Scientist: The target is a cupin type-2 domain-containing protein from Pseudomonadota: MAGLNEHGHGTWDGIEREVLTPRIERQVVNGDALMMAKLFMKKGAFVATHSHPNEQFTVILSGRLLFRYGERLEHEAEVGPGGILHLPANLPHNALCLEDAVDLDIFTPPRSDWLEPGGNRYFEREPAEPARG

The starting binder is a nanobody, numbered sequentially along its chain: QVQLQESGGGLVQPGGSLRLSCAASGRLSKNPFYSWFRQAPGKEREFVAVALPGKGRTFYADSVQGRFTVSRDDAKNTVYLQMNSLKPEDTAVYYCAIYDDDPGDDSGEYWGQGTQVTVSS

The two are predicted to dock like this:
């Protein structure tokens, strides 16, 4: 059950848990104007610097993440359980998992880029050697 | 176009030490993260250590805490992993990785080819 249509209730246990990398998994719940996502991250997981037009709030449910954010990544915050991070639209940010973590991300509008080719490119990847160049 | 070259792997007896190096070439931002990962045969790649930029901190997997030390030399674009008190379970291919953290448009994840570390009597 990917989302709650129109109105209703459910539990996160009923939401598909998508494996993005060996260290990062994701569950997504979509509404019309909002998206909620739970990310499950193992220690050492890294979400590379990116930005998106979606405004974001992140709540740390367990574990600890190091966020760097700002136009020059000039801000740094180590956020643990109960902590909240607000990322305005288009603000560059990244995340490093310091302790196995679960965070809750809230976006408006929903992240449509996650459905596009390459939209998950900033999550940790397998080793690769560029041919060129 | 960042290229990474690990070196320093080899065969060592239990209790011994090795120092791995990873030199980056090409265009880097001023704020990369340097990380070490390892992969033993038949196992998934696992995190070992990370060195944050600037006055950044280091973080380690529990299995290597107290035995391994990561350091960086920003002038040489090089990260090091000092491995002490080596155990057979440390046997793996060790990879360095750089997360090039330039908000302009050059954020990238770059990996080395790996260097074999074998701990055996």

Where do they meet?

Colleague: On target strands bearing hydrophobic Phe46, Leu66, Leu96 and Leu98 and charged Arg68, Glu76 and Glu78, with loops contributing Lys43, Thr49, Leu73 and Arg125. All structures and binding outcomes here come from a prediction model, not from measurement.

Scientist: What happens with Phe33Arg in CDR1 and Leu52Gly in CDR2?

Colleague: That variant is far inferior to the start by the score. The original side chains rest on target Phe46 and Leu66, respectively. Losing both hydrophobic contacts may be costly, but the variant has no reliable pose to inspect.

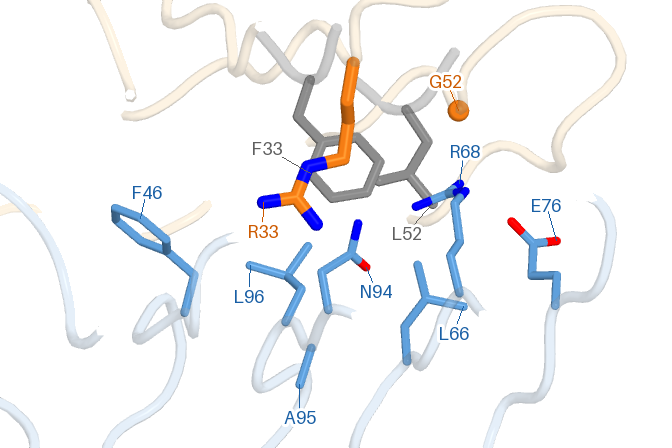
Phe33Arg and Leu52Gly near target Phe46 and Leu66, with old side chains gray, new ones orange and target residues blue. Here and below, any dashes link polar atoms that lie close in one sampled model; the text follows the consensus of the predictions, so the two can differ.

Scientist: And Asp101Gln, in CDR3?

Colleague: It scores about level with the start. Aspartate forms a salt bridge with target Arg68 and hydrogen bonds to Thr49 and Asn94. Neutral glutamine gives these up but hydrogen-bonds to Arg68 and still touches Leu73, which may compensate.

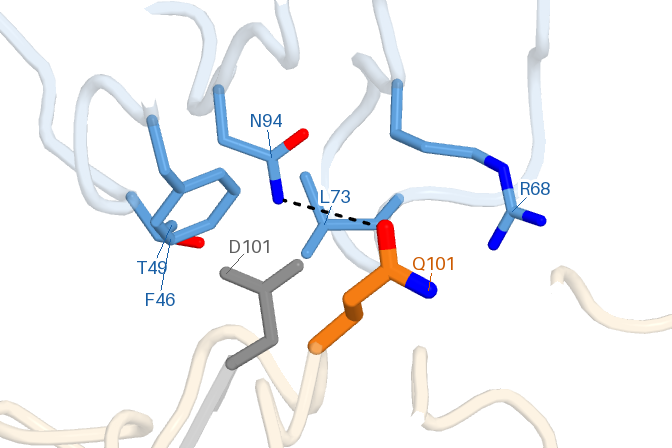
Asp101Gln with target Thr49, Arg68, Leu73 and Asn94.

Scientist: What about Asn31Tyr in CDR1, with Tyr99Phe and Pro103Phe in CDR3?

Colleague: A weaker binder is expected. Originally, binder Asn31 grazes target Arg68, Tyr99 lies against Phe46, and Pro103 nestles by the Leu73 loop. The variant's placement is uncertain, so the cause stays open.

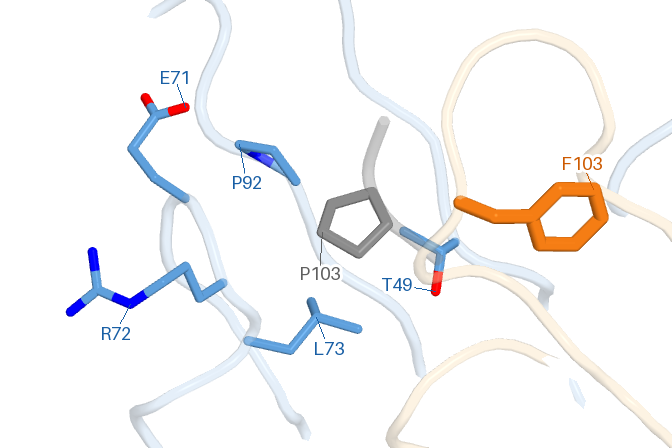
Pro103Phe overlaid on the earlier pose, near target Arg72, Leu73 and Pro92.

Scientist: How do Phe59Tyr in CDR2 and Asp101Glu fare?

Colleague: Predicted binding is essentially unchanged. The tyrosine keeps the contact with target Leu98 and adds a hydrogen bond to Glu78, while the longer glutamate loses aspartate's polar links. Gain and loss may cancel.

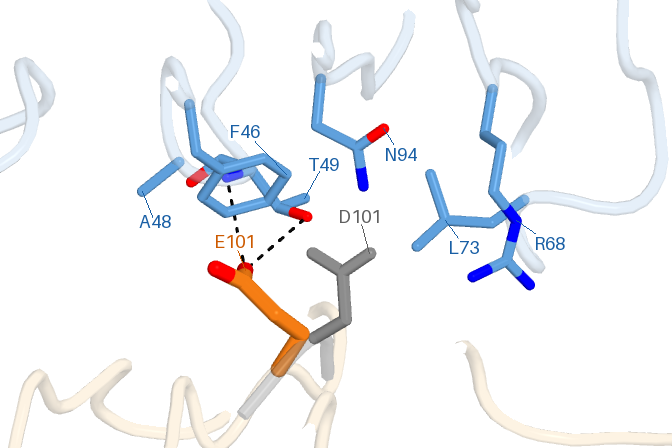
Asp101Glu with target Phe46, Thr49 and Arg68.

Scientist: Leu52Val, with Ser107Gln in CDR3?

Colleague: The score hardly moves. Valine, though smaller, still reaches target Leu66. Serine only brushes target Thr49, whereas glutamine makes a backbone-mediated hydrogen bond with Arg125, to no evident benefit.

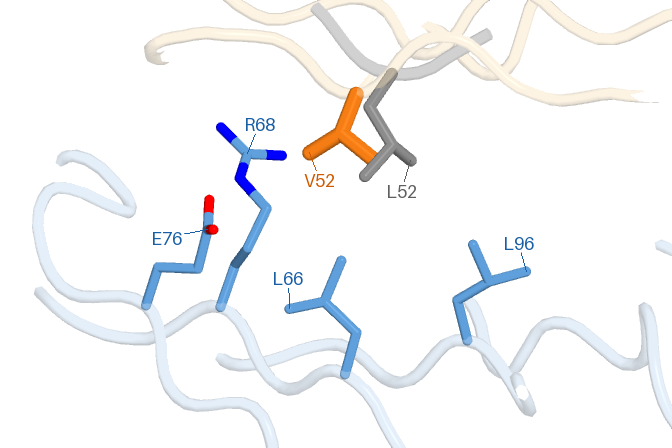
Leu52Val with target Leu66 and Leu96.

Scientist: Phe33Ala together with Tyr99Arg?

Colleague: This is inferior by the score, so the start remains the current lead. Both replacements remove rings that lie against target Phe46, and a methyl group and a charged chain are plausibly poor substitutes. No dependable pose emerges to check that.

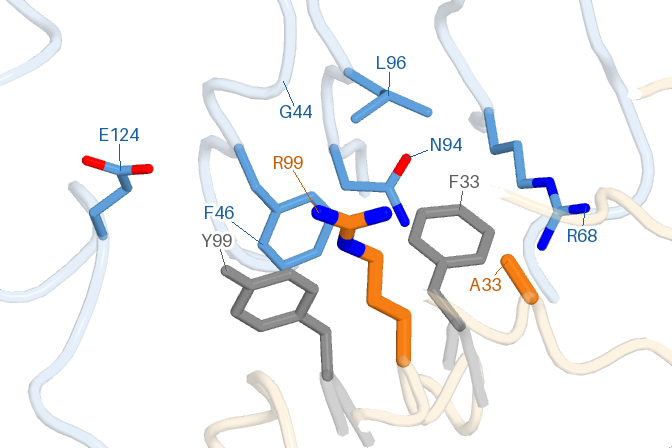
Tyr99Arg and Phe33Ala around target Phe46.

Scientist: And Tyr99Met alone?

Colleague: It is expected to be a stronger binder and becomes the current lead. Methionine keeps the contact with target Phe46, and its flexible, nonpolar chain may fit that ring better. The gain comes although binder Asp101 loses its hydrogen bonds to target Thr49 and Asn94.

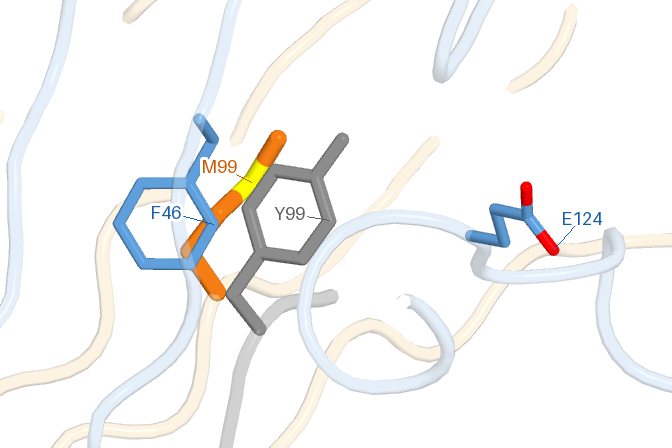
Tyr99Met with target Phe46 and Glu124.

Scientist: From there, what do Phe33Tyr and Met99Val do?

Colleague: They make it inferior by the score. Tyrosine hydrogen-bonds to target Arg68 but gives up phenylalanine's contacts with Phe46 and Leu96. Valine still touches Phe46, though it is shorter and stiffer than methionine. Either replacement could be responsible.

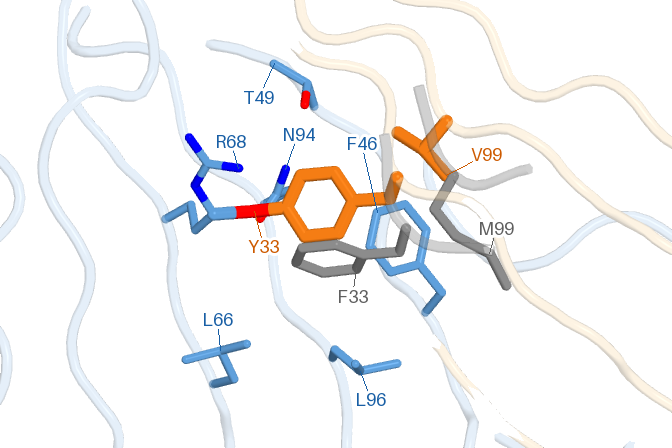
Phe33Tyr and Met99Val with target Phe46, Arg68 and Leu96.

Scientist: Consider Pro53Asp and Arg57Asn in CDR2, plus Asp101Met.

Colleague: That variant is expected to bind more weakly. Binder position 53 stays marginal, but two salt bridges disappear: Arg57's with target Glu76 and Asp101's with target Arg68. Methionine leans on Arg68, Leu73 and Asn94, apparently without making up the loss.

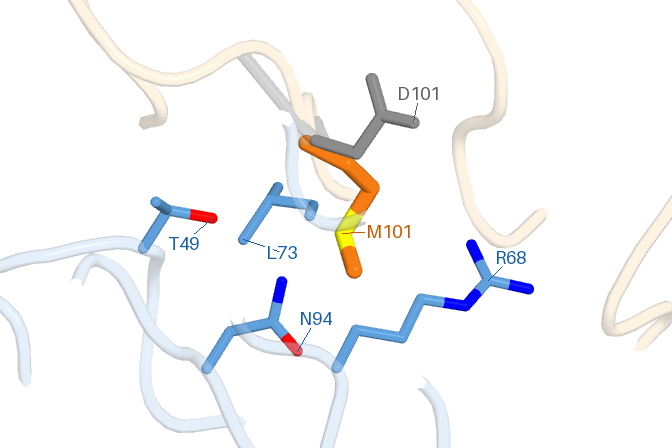
Asp101Met with target Arg68, Leu73 and Asn94.

Scientist: What of Asn31Ser, Pro53Leu and Arg57Leu?

Colleague: By the score, it is far inferior. In the current lead, Asn31 has a backbone hydrogen bond with target Arg68, which Pro53 skims. Leucine cannot reproduce Arg57's salt bridge to target Glu76, a possible cause, though the variant has no trustworthy pose.

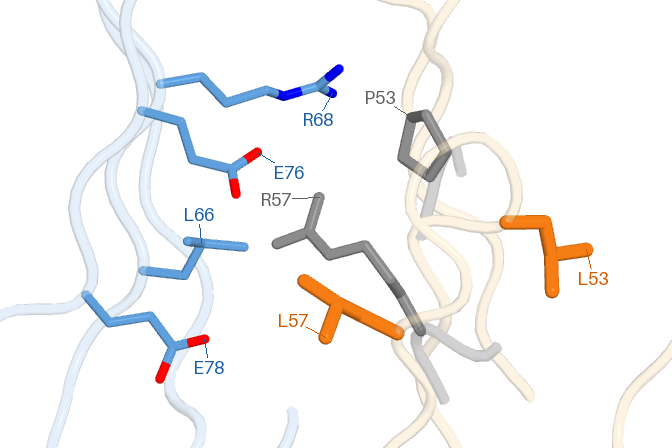
Arg57Leu and Pro53Leu overlaid on the earlier pose, near target Arg68, Glu76 and Glu78.

Scientist: Val50Ile in CDR2, with Ser107Asp and Gly108Ala in CDR3?

Colleague: The prediction is a weaker binder. Isoleucine touches target Leu96 as valine does, while the CDR3 pair lose their faint contacts with target Ala48, Thr49 and Arg125. Binder Arg57 and Asp101 even gain polar links, so the contacts don't clearly explain the drop.

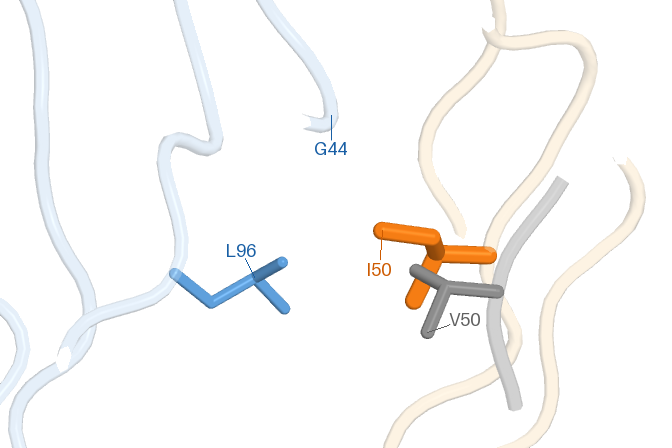
Val50Ile with target Gly44 and Leu96.

Scientist: How about Phe59Thr with Glu109Val in CDR3?

Colleague: The pair is superior by the score, and both join Met99 in the current lead. Threonine contacts target Lys43, where phenylalanine meets Leu98. Valine drops glutamate's contact with target Arg125 but stays on Phe46. An uncharged neighbor probably suits that ring, although neither replacement is tested alone.

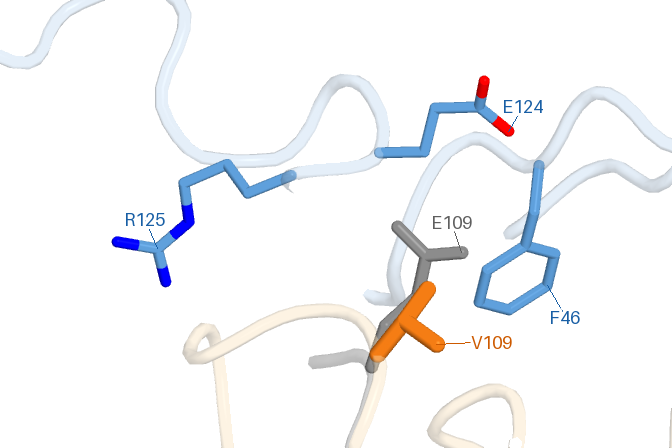
Glu109Val with target Phe46, Glu124 and Arg125.

Scientist: Then Arg57Tyr, Met99Val and Ser107Glu?

Colleague: It is expected to be a much weaker binder, and its position on the target is unresolved. The replaced residues supply the salt bridge to target Glu76, packing on Phe46 and Leu96, and a backbone hydrogen bond with Arg125. Losing binder Arg57 or Met99 again accompanies a decline, which is suggestive only.

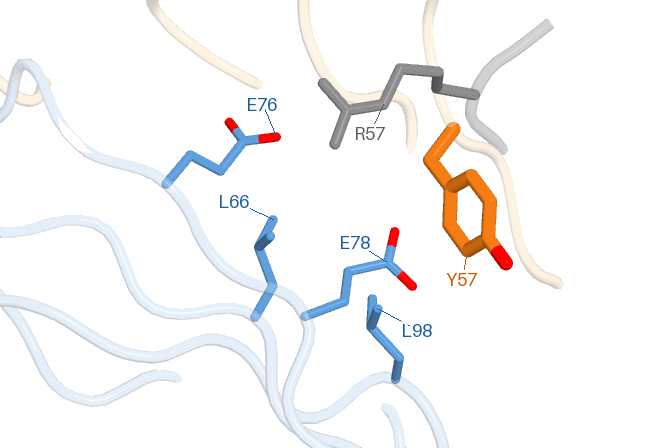
Arg57Tyr overlaid on the earlier pose, near target Glu76 and Glu78.

Scientist: What comes of Asn31Arg, Phe33Tyr and Ser107Gly?

Colleague: A stronger binder is expected, and all three enter the current lead. Arg31 keeps the backbone hydrogen bond with target Arg68, lies against it despite their like charges, and bonds to Leu73's backbone. Tyr33 leaves target Phe46, retains Leu66 and Leu96, and hydrogen-bonds to Arg68. Gly107 trades serine's link to target Arg125 for a backbone-to-backbone bond with Thr49, while binder Asp106 gains a salt bridge to Arg125. Phe33Tyr also appears in an inferior variant, so its companions seem to matter.

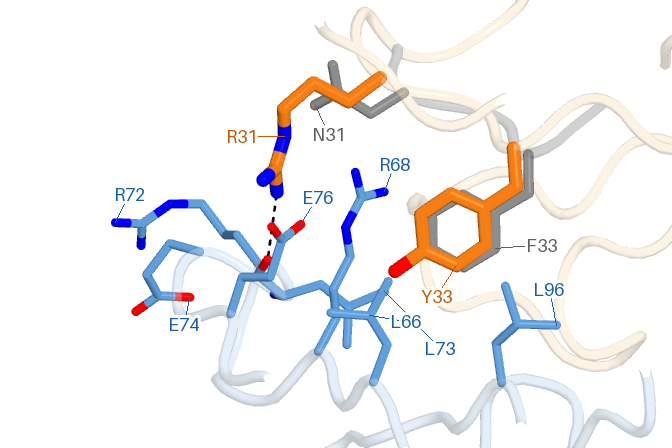
Phe33Tyr and Asn31Arg with target Leu66, Arg68, Leu73 and Leu96.

Scientist: What does Tyr33Val do?

Colleague: It is comparable by the score, and Tyr33 stays. Valine only grazes target Arg68 and Leu96, while binder Val50 loses target Leu96 and binder Asp101 its salt bridge. The contacts don't explain this tolerance, but the ring seems dispensable in this background.

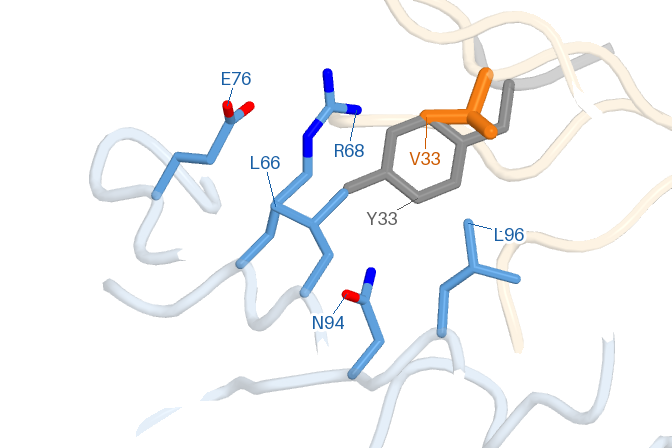
Tyr33Val with target Leu66, Arg68 and Leu96.

Scientist: And Asp101Gln on the current lead?

Colleague: Expected binding is about the same, so Asp101 stays. Glutamine swaps the salt bridge with target Arg68 for a hydrogen bond to Leu73's backbone, a bond that binder Arg31 loses. Again the negative charge appears optional.

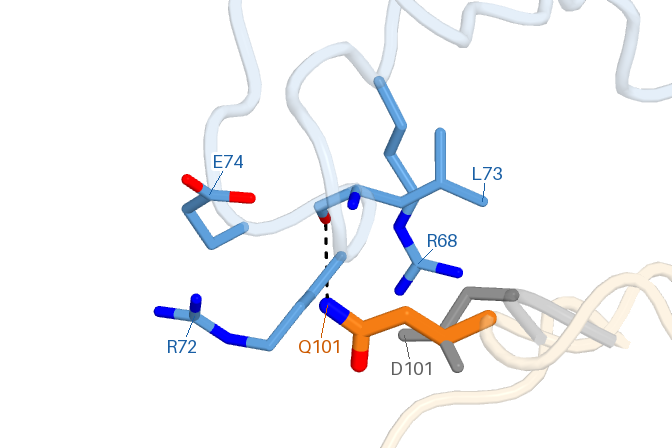
Asp101Gln with target Arg68 and Leu73.

Scientist: Which design is best overall?

Colleague: The one carrying Asn31Arg, Phe33Tyr, Phe59Thr, Tyr99Met, Ser107Gly and Glu109Val. It is far superior to the start by the score, with a confidently modelled interface: QVQLQESGGGLVQPGGSLRLSCAASGRLSKRPYYSWFRQAPGKEREFVAVALPGKGRTTYADSVQGRFTVSRDDAKNTVYLQMNSLKPEDTAVYYCAIMDDDPGDDGGVYWGQGTQVTVSS

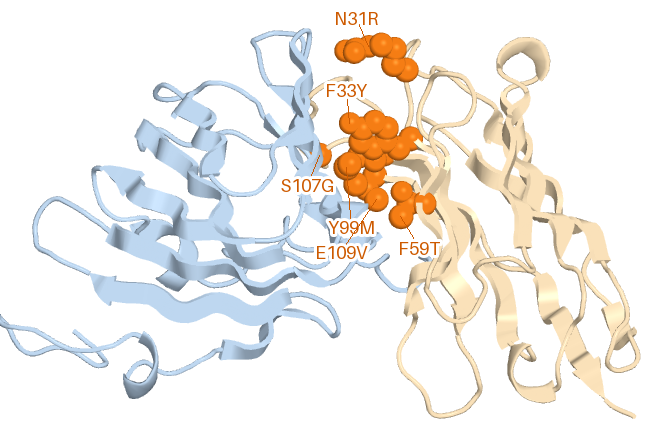
The final complex, with target pale blue, binder pale orange and side chains that differ from the start as orange spheres.

Scientist: So what does this target want from a binder?

Colleague: The predictions favor nonpolar packing around target Phe46, supplied by binder Met99, Val109 and framework Phe37 and Trp111. Methionine at 99 is the only gain isolated by a single replacement. They also favor modest hydrophobic side chains at binder 50 and 52, against target Leu96 and Leu66.

Around that core, binder Arg57 pairs with target Glu76 and Glu78, Asp62 with Lys43, and Asp106 with Arg125. Binder Arg31, Tyr33 and Asp101 surround target Arg68, though 33 accepts valine and 101 glutamine, while Gly107 meets target Thr49 backbone to backbone.

The predictions argue against removing binder Arg57, putting valine at 99 or an acid at 107, or stripping two hydrophobic contacts at once. Each warning rests on combined replacements, so the individual blame is inferred.